User: The target is a DNA-binding transcriptional regulator of the ArsR family from Streptomonospora, and the binder is a 70-residue minibinder.
Target sequence: MLTSEQRLAAIQRLGRALADPTRCRLLLALLEGPDYPAHLAEQLGLTRQNVSNHLACLRECGLVATTARGRQVSYQLVDAALVHALEDLLRVVWGVAQEHLPPGETTPVAAG
Starting binder: NNNESKKEEARRILAPTLLALMFWYGGEWEKIESNKELSEEEKKEAIEKLDKILQEKIDEAFEIYKKLAA

Predicted starting complex, target first:
Amino acid sequence: MLTSEQRLAAIQRLGRALADPTRCRLLLALLEGPDYPAHLAEQLGLTRQNVSNHLACLRECGLVATTARGRQVSYQLVDAALVHALEDLLRVVWGVAQEHLPPGETTPVAAG
Amino acid sequence: NNNESKKEEARRILAPTLLALMFWYGGEWEKIESNKELSEEEKKEAIEKLDKILQEKIDEAFEIYKKLAA
């Protein structure tokens, strides 16, 4: 199990990576399943270069992975645990919008 | 086994809590770094205070996990 210091360092690194709203939108778009940079760029109204740069950052942070599909490369969330955690977080955000925030609640990043 | 079922349930609470902390920290860190009214020393001090709060919230999340997983 990670030490308290290692937990802090990991959360800091990932939190700084997710501070960029475009990276957040990309991460949330991949909840729909694996996708290609070209389609994500069209879907989000961004350039392919911009999307590719952000996806590389998410890959470096360990949040997304790639799969070769012939001459193209698709991106997906790194594993099912991340998918489930994001889905559960979104359910909490919707529940808080209908009810008061739970004790010790942290404010999630604003949706794009 | 009942022990493993409790641990799995506790992880289902811990994971989204840690993700929420990641998003929260990123937002607060960005507000500090982009604040043109703060000097570099003031930003450093604000980040140090933010880091202390983050550590407390992380420790609290894991204490709750330990109680639920027991």
């Amino acid at each position: 199990m990670l030490t308290s210091e290692q937990r802090l360092a990991a959360i800091q690194r990932l939190g700084r990576a997710l501070a960029d709203p475009t990276r957040c939108r990309l991460l949330l778009a991949l909840l729909e399943g694996p996708d290609y940079p070209a389609h994500l760029a069209e879907q989000l109204g961004l350039t392919r270069q911009n999307v590719s740069n952000h996806l590389a950052c998410l890959r470096e942070c360990g949040l997304v992975a790639t799969t070769a599909r012939g001459r193209q490369v698709s991106y997906q969330l790194v594993d099912a645990a991340l998918v489930h955690a994001l889905e559960d977080l979104l359910r909490v955000v919707w529940g808080v919008a209908q009810e008061h925030l739970p004790p010790g609640e942290t404010t999630p990043v604003a949706a794009g | 086994n009942n022990n493993e079922s409790k641990k799995e349930e506790a992880r289902r609470i811990l994971a989204p809590t840690l993700l929420a902390l990641m998003f929260w920290y990123g937002g607060e860190w960005e507000k500090i770094e982009s604040n043109k009214e703060l000097s570099e020393e003031e930003k450093k001090e604000a980040i140090e205070k933010l880091d202390k709060i983050l550590q407390e919230k992380i420790d609290e999340a894991f204490e709750i996990y330990k109680k639920l997983a027991a």
The structures and outcomes here are all computed: each effect is a structure prediction model's interface score, and no experiment has confirmed any of them. Taking the starting binder as the template, what does the double mutant A20S/L21M do?

Expert: Both residues sit in the binder's first helix. A20 only grazes the target's L89, and L21 has no steady contact with the target. The mutant is expected to be a weaker binder, so the template stays as it is. Neither S20 nor M21 gains a lasting contact, and nearby P16 loses its contact with the target's D88. That is a small change, and the contacts don't really explain the result.

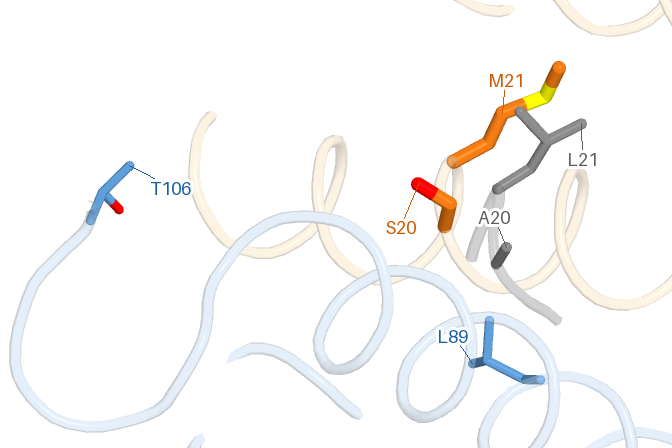
Close-up of A20S/L21M, with the old side chains gray, the new ones orange and the target's L89 and T106 blue. The close-ups each come from a single predicted structure, whose polar contacts are dashed; the description keeps to bonds found in a majority of the models.

User: Next, F23M on the same template. What does F23 touch, and what happens with methionine there?

Expert: F23, also in helix 1, sits against four nonpolar target residues: L18, C24, L86 and L89. Predicted affinity decreases with the edit, and F23 is kept. The model doesn't place M23 reliably, so its contacts can't be read. A likely reason is that methionine, though nonpolar, lacks the broad aromatic ring that covers this patch.

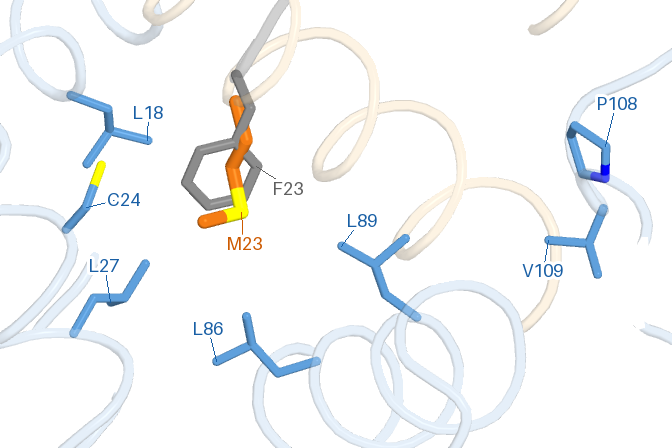
Close-up of F23M beside the target's L18, C24, L27, L86, L89, P108 and V109.

User: What about P16Q, which puts a polar side chain near the target's D88?

Expert: P16 lies in helix 1 against the target's D88 and L89. The mutant is predicted to bind more weakly, and the template is unchanged. Q16 does form a hydrogen bond with D88 and touches A85, but its contact with L89 is gone. L18 and Q55 of the binder also pick up contacts, with I11 and S4. The new hydrogen bond probably doesn't repay the lost nonpolar contact.

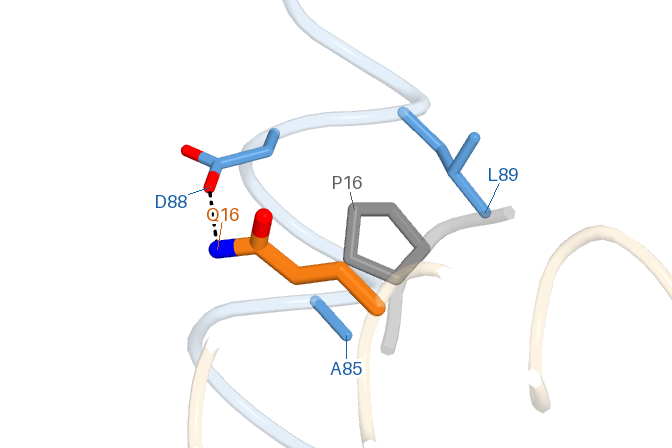
Close-up of P16Q beside the target's A85, D88 and L89.

User: Now E9I/M22A, again on the starting binder. Both are in helix 1. Does either residue matter at the interface?

Expert: E9 has no steady contact with the target, while M22 reaches I11 and L14. Predicted affinity increases, and the double mutant becomes the new template. I9 still touches nothing steadily. A22 keeps L14 but gives up I11, and F23 loses L86. Fewer contacts with a better prediction suggests that the small alanine may fit this spot more easily than methionine, but the two edits came together, so neither can be credited alone.

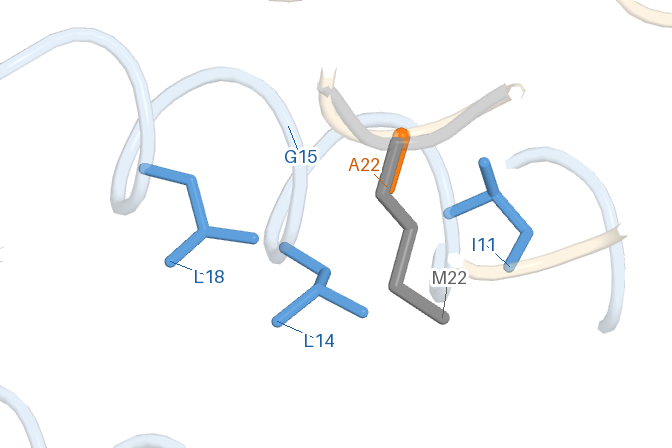
Close-up of M22A beside the target's I11, L14, G15 and L18.

User: With I9 and A22 in the template, what does L19V/F62V do? It trims one large side chain in each helix.

Expert: L19, in helix 1, rests on the target's L82, A85 and L86. F62, in helix 2, lies against R7. This mutant is expected to be a weaker binder and isn't carried forward. V19 now meets only L89, while V62 still touches R7. Elsewhere, Q55 swaps its hydrogen bond to the S4 backbone for another with S4, and Y65 reaches M1. Valine is probably too short to cover what leucine covers at position 19, though the pair doesn't show how much each edit costs.

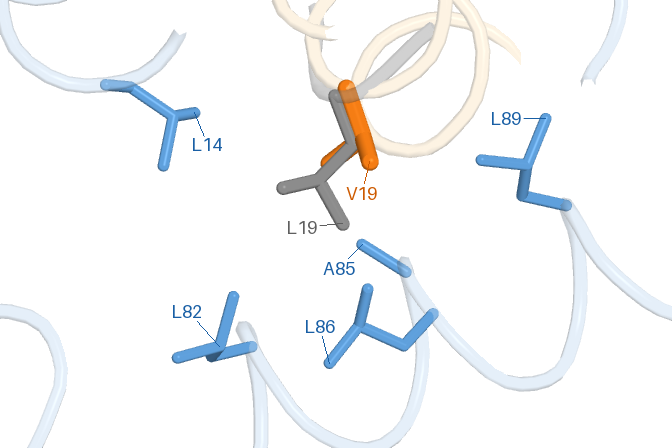
Close-up of L19V beside the target's L14, L82, A85, L86 and L89.

User: A22 can be made smaller still. What about A22G/I64E?

Expert: A22 touches the target's L14, and I64, in helix 2, has no steady contact. Predicted affinity is essentially unchanged, so the template stays put. G22 makes only faint contact with I11, L14 and G15, and E64 remains without a partner. Alanine's single methyl group may contribute little here, although an effect of one edit could be hiding an opposite effect of the other.

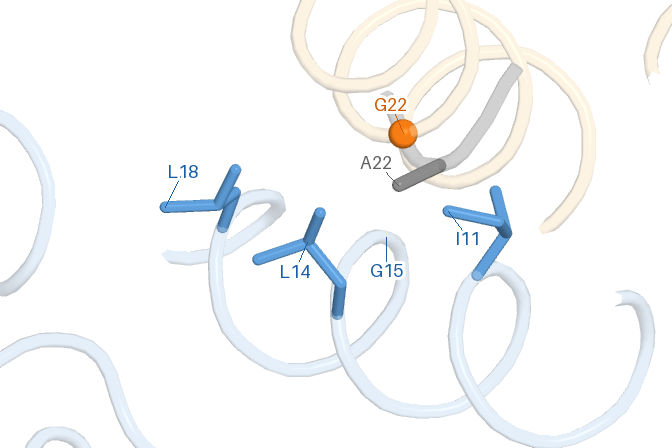
Close-up of A22G beside the target's I11, L14, G15 and L18.

User: Moving to helix 2, what about D51H/I58Q?

Expert: D51 hydrogen-bonds to the target's Q12, and I58 sits among R7, L8 and I11. Predicted affinity decreases, and both original residues are kept. H51 still touches Q12 but without the hydrogen bond. Q58 keeps all three of its neighbors and adds hydrogen bonds to the backbone of S4 and L8, while Q55 loses its own to S4. A count of contacts would not foresee this. One plausible cost is placing a polar amide against L8 and I11, where isoleucine suits the nonpolar surroundings.

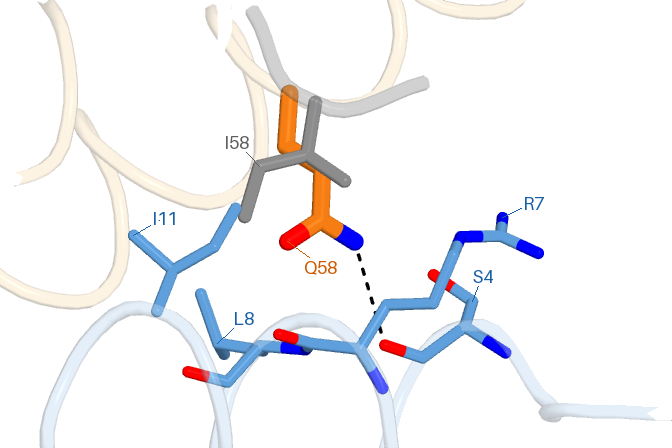
Close-up of I58Q beside the target's S4, R7, L8 and I11.

User: Back in helix 1, what does R12G/A22Q do?

Expert: R12 forms a salt bridge with the target's D88, though it also lies near R91, which carries the same charge. A22 touches L14. The mutant is predicted to be a far weaker binder, so the template holds. The model gives no reliable placement for either new residue. Glycine cannot replace arginine's charge, so losing the salt bridge is a likely part of the damage, but Q22 may share the blame.

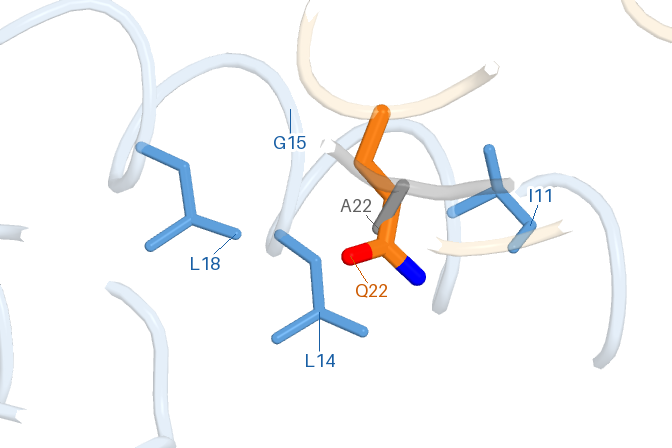
Close-up of A22Q beside the target's I11, L14, G15 and L18.

User: Then Y25F/E30K, which removes a hydroxyl and reverses a charge, both in helix 1?

Expert: Y25 sits against the target's Q12, and E30 has only slight contact with A19. Predicted affinity increases, and F25 and K30 join the template. F25 keeps Q12 and adds G15, while K30 settles against A19. Both positions gain contact, perhaps because phenylalanine is less polar and lysine has a longer side chain than glutamate. The gain belongs to the pair, since neither edit is tested alone.

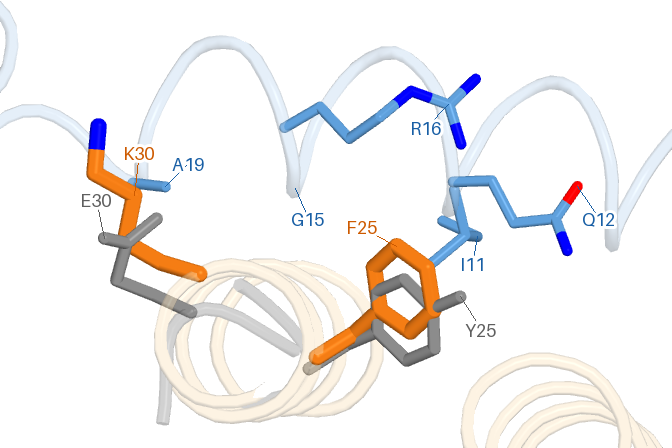
Close-up of Y25F/E30K beside the target's I11, Q12, G15, R16 and A19.

User: On that updated template, what does F62S do by itself?

Expert: F62, in helix 2, lies against the target's R7. The serine mutant is expected to be a weaker binder, and F62 stays. S62 does hydrogen-bond to R7, and Q55 gains a hydrogen bond with S4. Even so, the small polar serine loses the broad aromatic surface that phenylalanine lays against R7, which is the likely cost.

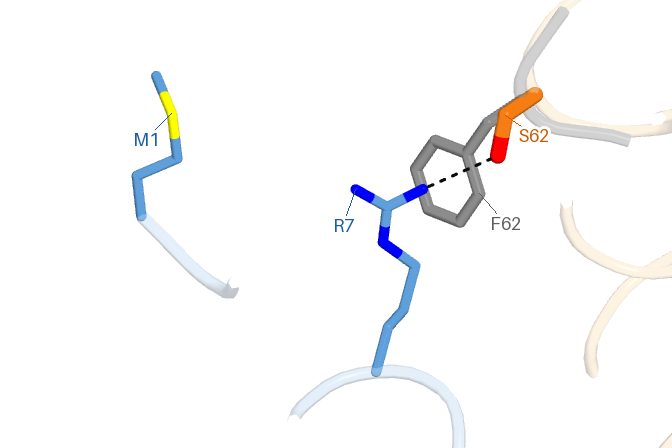
Close-up of F62S beside the target's M1 and R7.

User: What about L19V/F23H, two neighbors across one turn of helix 1?

Expert: In the current template, L19 touches the target's A85, L86 and L89, and F23 touches L18, C24 and L89. The double mutant is predicted to bind far more weakly and is dropped. V19 loses L86, and H23 keeps only a faint contact with L18. New contacts from A15 to A85 and from L18 to I11 don't make up for it. Histidine is aromatic but more polar than phenylalanine, which probably suits this nonpolar patch poorly; the shorter V19 may add to the loss.

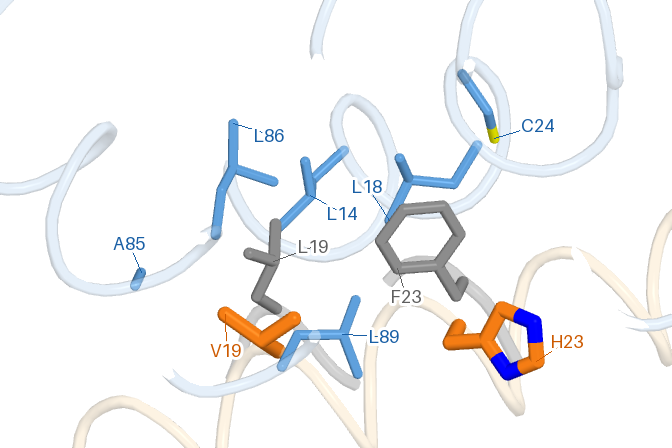
Close-up of L19V/F23H beside the target's L14, L18, C24, A85, L86 and L89.

User: A22M/Q55E brings methionine back at position 22. How does it do in this template?

Expert: A22 touches the target's L14. Q55, in helix 2, lies along S4 and L8 and hydrogen-bonds to the S4 backbone. Predicted affinity decreases, and the template is unchanged. M22 does regain I11 alongside L14, but E55 keeps only L8. L19 also trades L89 for L82, and I58 loses R7. The lost hydrogen bond at S4 is a likely cost of the glutamate, though the bulkier M22 could contribute too.

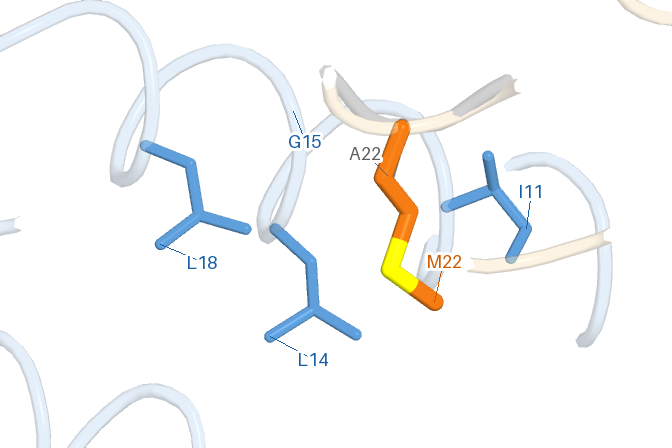
Close-up of A22M beside the target's I11, L14, G15 and L18.

User: And G26I/I58D, with one edit in each helix?

Expert: G26, in helix 1, lightly brushes the target's G15, R16 and A19, while I58 is lodged among R7, L8 and I11. This mutant is expected to be a far weaker binder, so both residues stay. Neither replacement is placed reliably. A charged aspartate is a poor match for L8 and I11, and the much larger I26 may also crowd a spot where glycine fits; the pair can't separate the two.

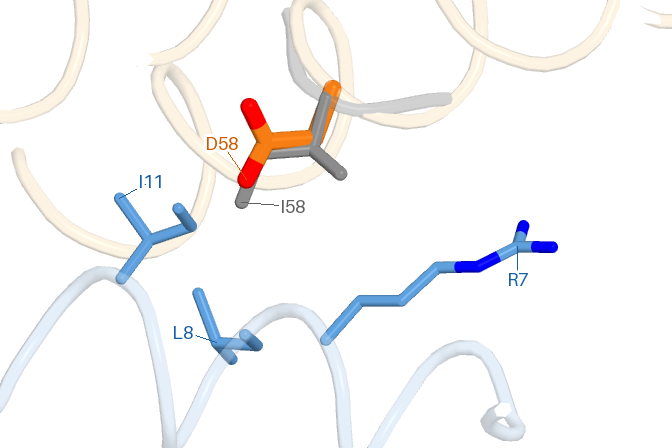
Close-up of I58D, laid onto the earlier design's pose, beside the target's R7, L8 and I11.

User: Next, L18F/L19E. What do those two leucines do in the template?

Expert: L18 has only a marginal contact with the target's I11, while L19 sits against A85, L86 and L89. Predicted affinity decreases sharply, and the template stays. Neither new side chain has a dependable position. The likeliest problem is E19, a negative charge set against a nonpolar surface, but F18 isn't cleared.

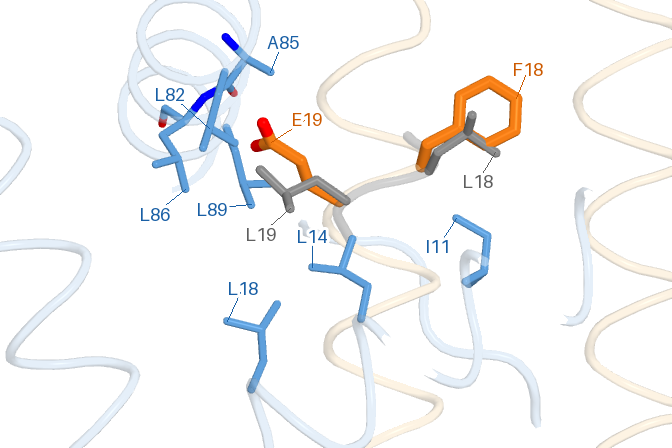
Close-up of L18F/L19E, laid onto the earlier design's pose, beside the target's I11, L14, L18, L82, A85, L86 and L89.

User: What if position 19 stays nonpolar but shrinks, as in L19A/F25W?

Expert: L19 begins with the same three contacts, A85, L86 and L89, and F25 touches the target's Q12 and G15. The mutant is predicted to be a weaker binder and isn't kept. W25 holds Q12 and G15 and adds R16, and L18 reaches I11. A19, however, has only weak contact with L14, L18 and A85. The small alanine probably leaves much of leucine's surface uncovered, though the tryptophan's own effect remains unknown.

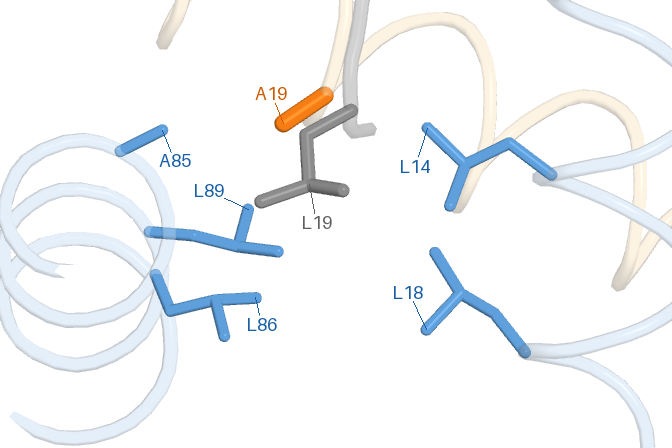
Close-up of L19A beside the target's L14, L18, A85, L86 and L89.

User: Position 16 again, this time with P16V alone?

Expert: P16 still touches the target's D88 and L89. Predicted affinity increases, and V16 enters the template. V16 keeps both contacts, and L18 now reaches I11, even though R12 again lies close to the like-charged R91. Valine stays nonpolar, as glutamine did not, and it generally suits the inside of a helix better than proline, which may explain the gain.

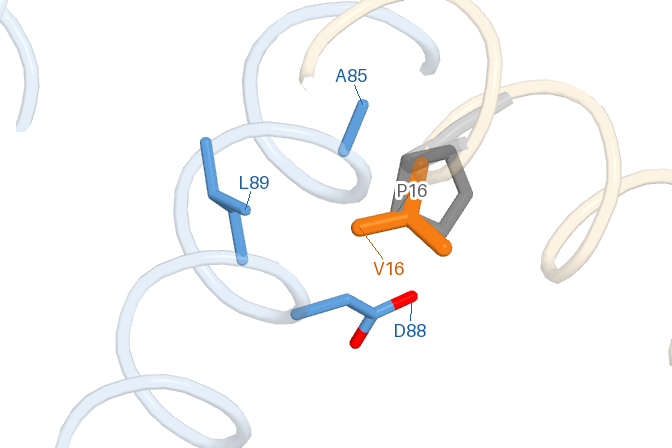
Close-up of P16V beside the target's A85, D88 and L89.

User: Which design is best overall, and what does this target want from a binder?

Expert: The last template is the best, and it is predicted to be a far stronger binder than the start. It carries E9I, P16V, M22A, Y25F and E30K.
Final binder: NNNESKKEIARRILAVTLLALAFWFGGEWKKIESNKELSEEEKKEAIEKLDKILQEKIDEAFEIYKKLAA

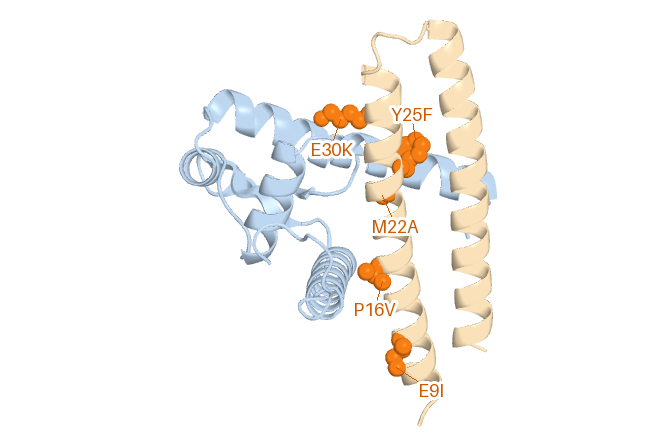
The whole final complex, with the target pale blue, the binder pale orange and the side chains that differ from the start shown as orange spheres.

The predictions favor a nonpolar face on helix 1. F23 covers the target's L18, C24 and L89, and here they favor a large aromatic side chain that isn't polar: methionine alone is worse, and histidine is far worse alongside L19V. L19 covers A85, L86 and L89. Valine, alanine and glutamate there all appear in weaker mutants, though always with a second edit. Position 16 is clearer, because both edits were tested alone: valine helps and glutamine hurts.

Position 22, facing L14, seems to want something small. Alanine arrives with a gain and glycine changes little, while methionine and glutamine appear in weaker mutants, all in combinations. F25 against Q12 and G15, and K30 against A19, are favored as a pair.

On helix 2, I58 fills a mostly nonpolar site beside L8 and I11, and both mutants that put a polar or charged residue there are weaker. F62 is worth keeping against R7, since serine alone weakens the prediction despite its hydrogen bond.

Polar contacts matter at the edges: R12 with D88, D51 with Q12, and Q55 with the S4 backbone. Each is lost in a weaker mutant, but never as the only edit. What to avoid, then, is polarity or charge against the leucine-rich surface, shortened side chains at position 19, and trust in a new hydrogen bond to make up for lost nonpolar contact.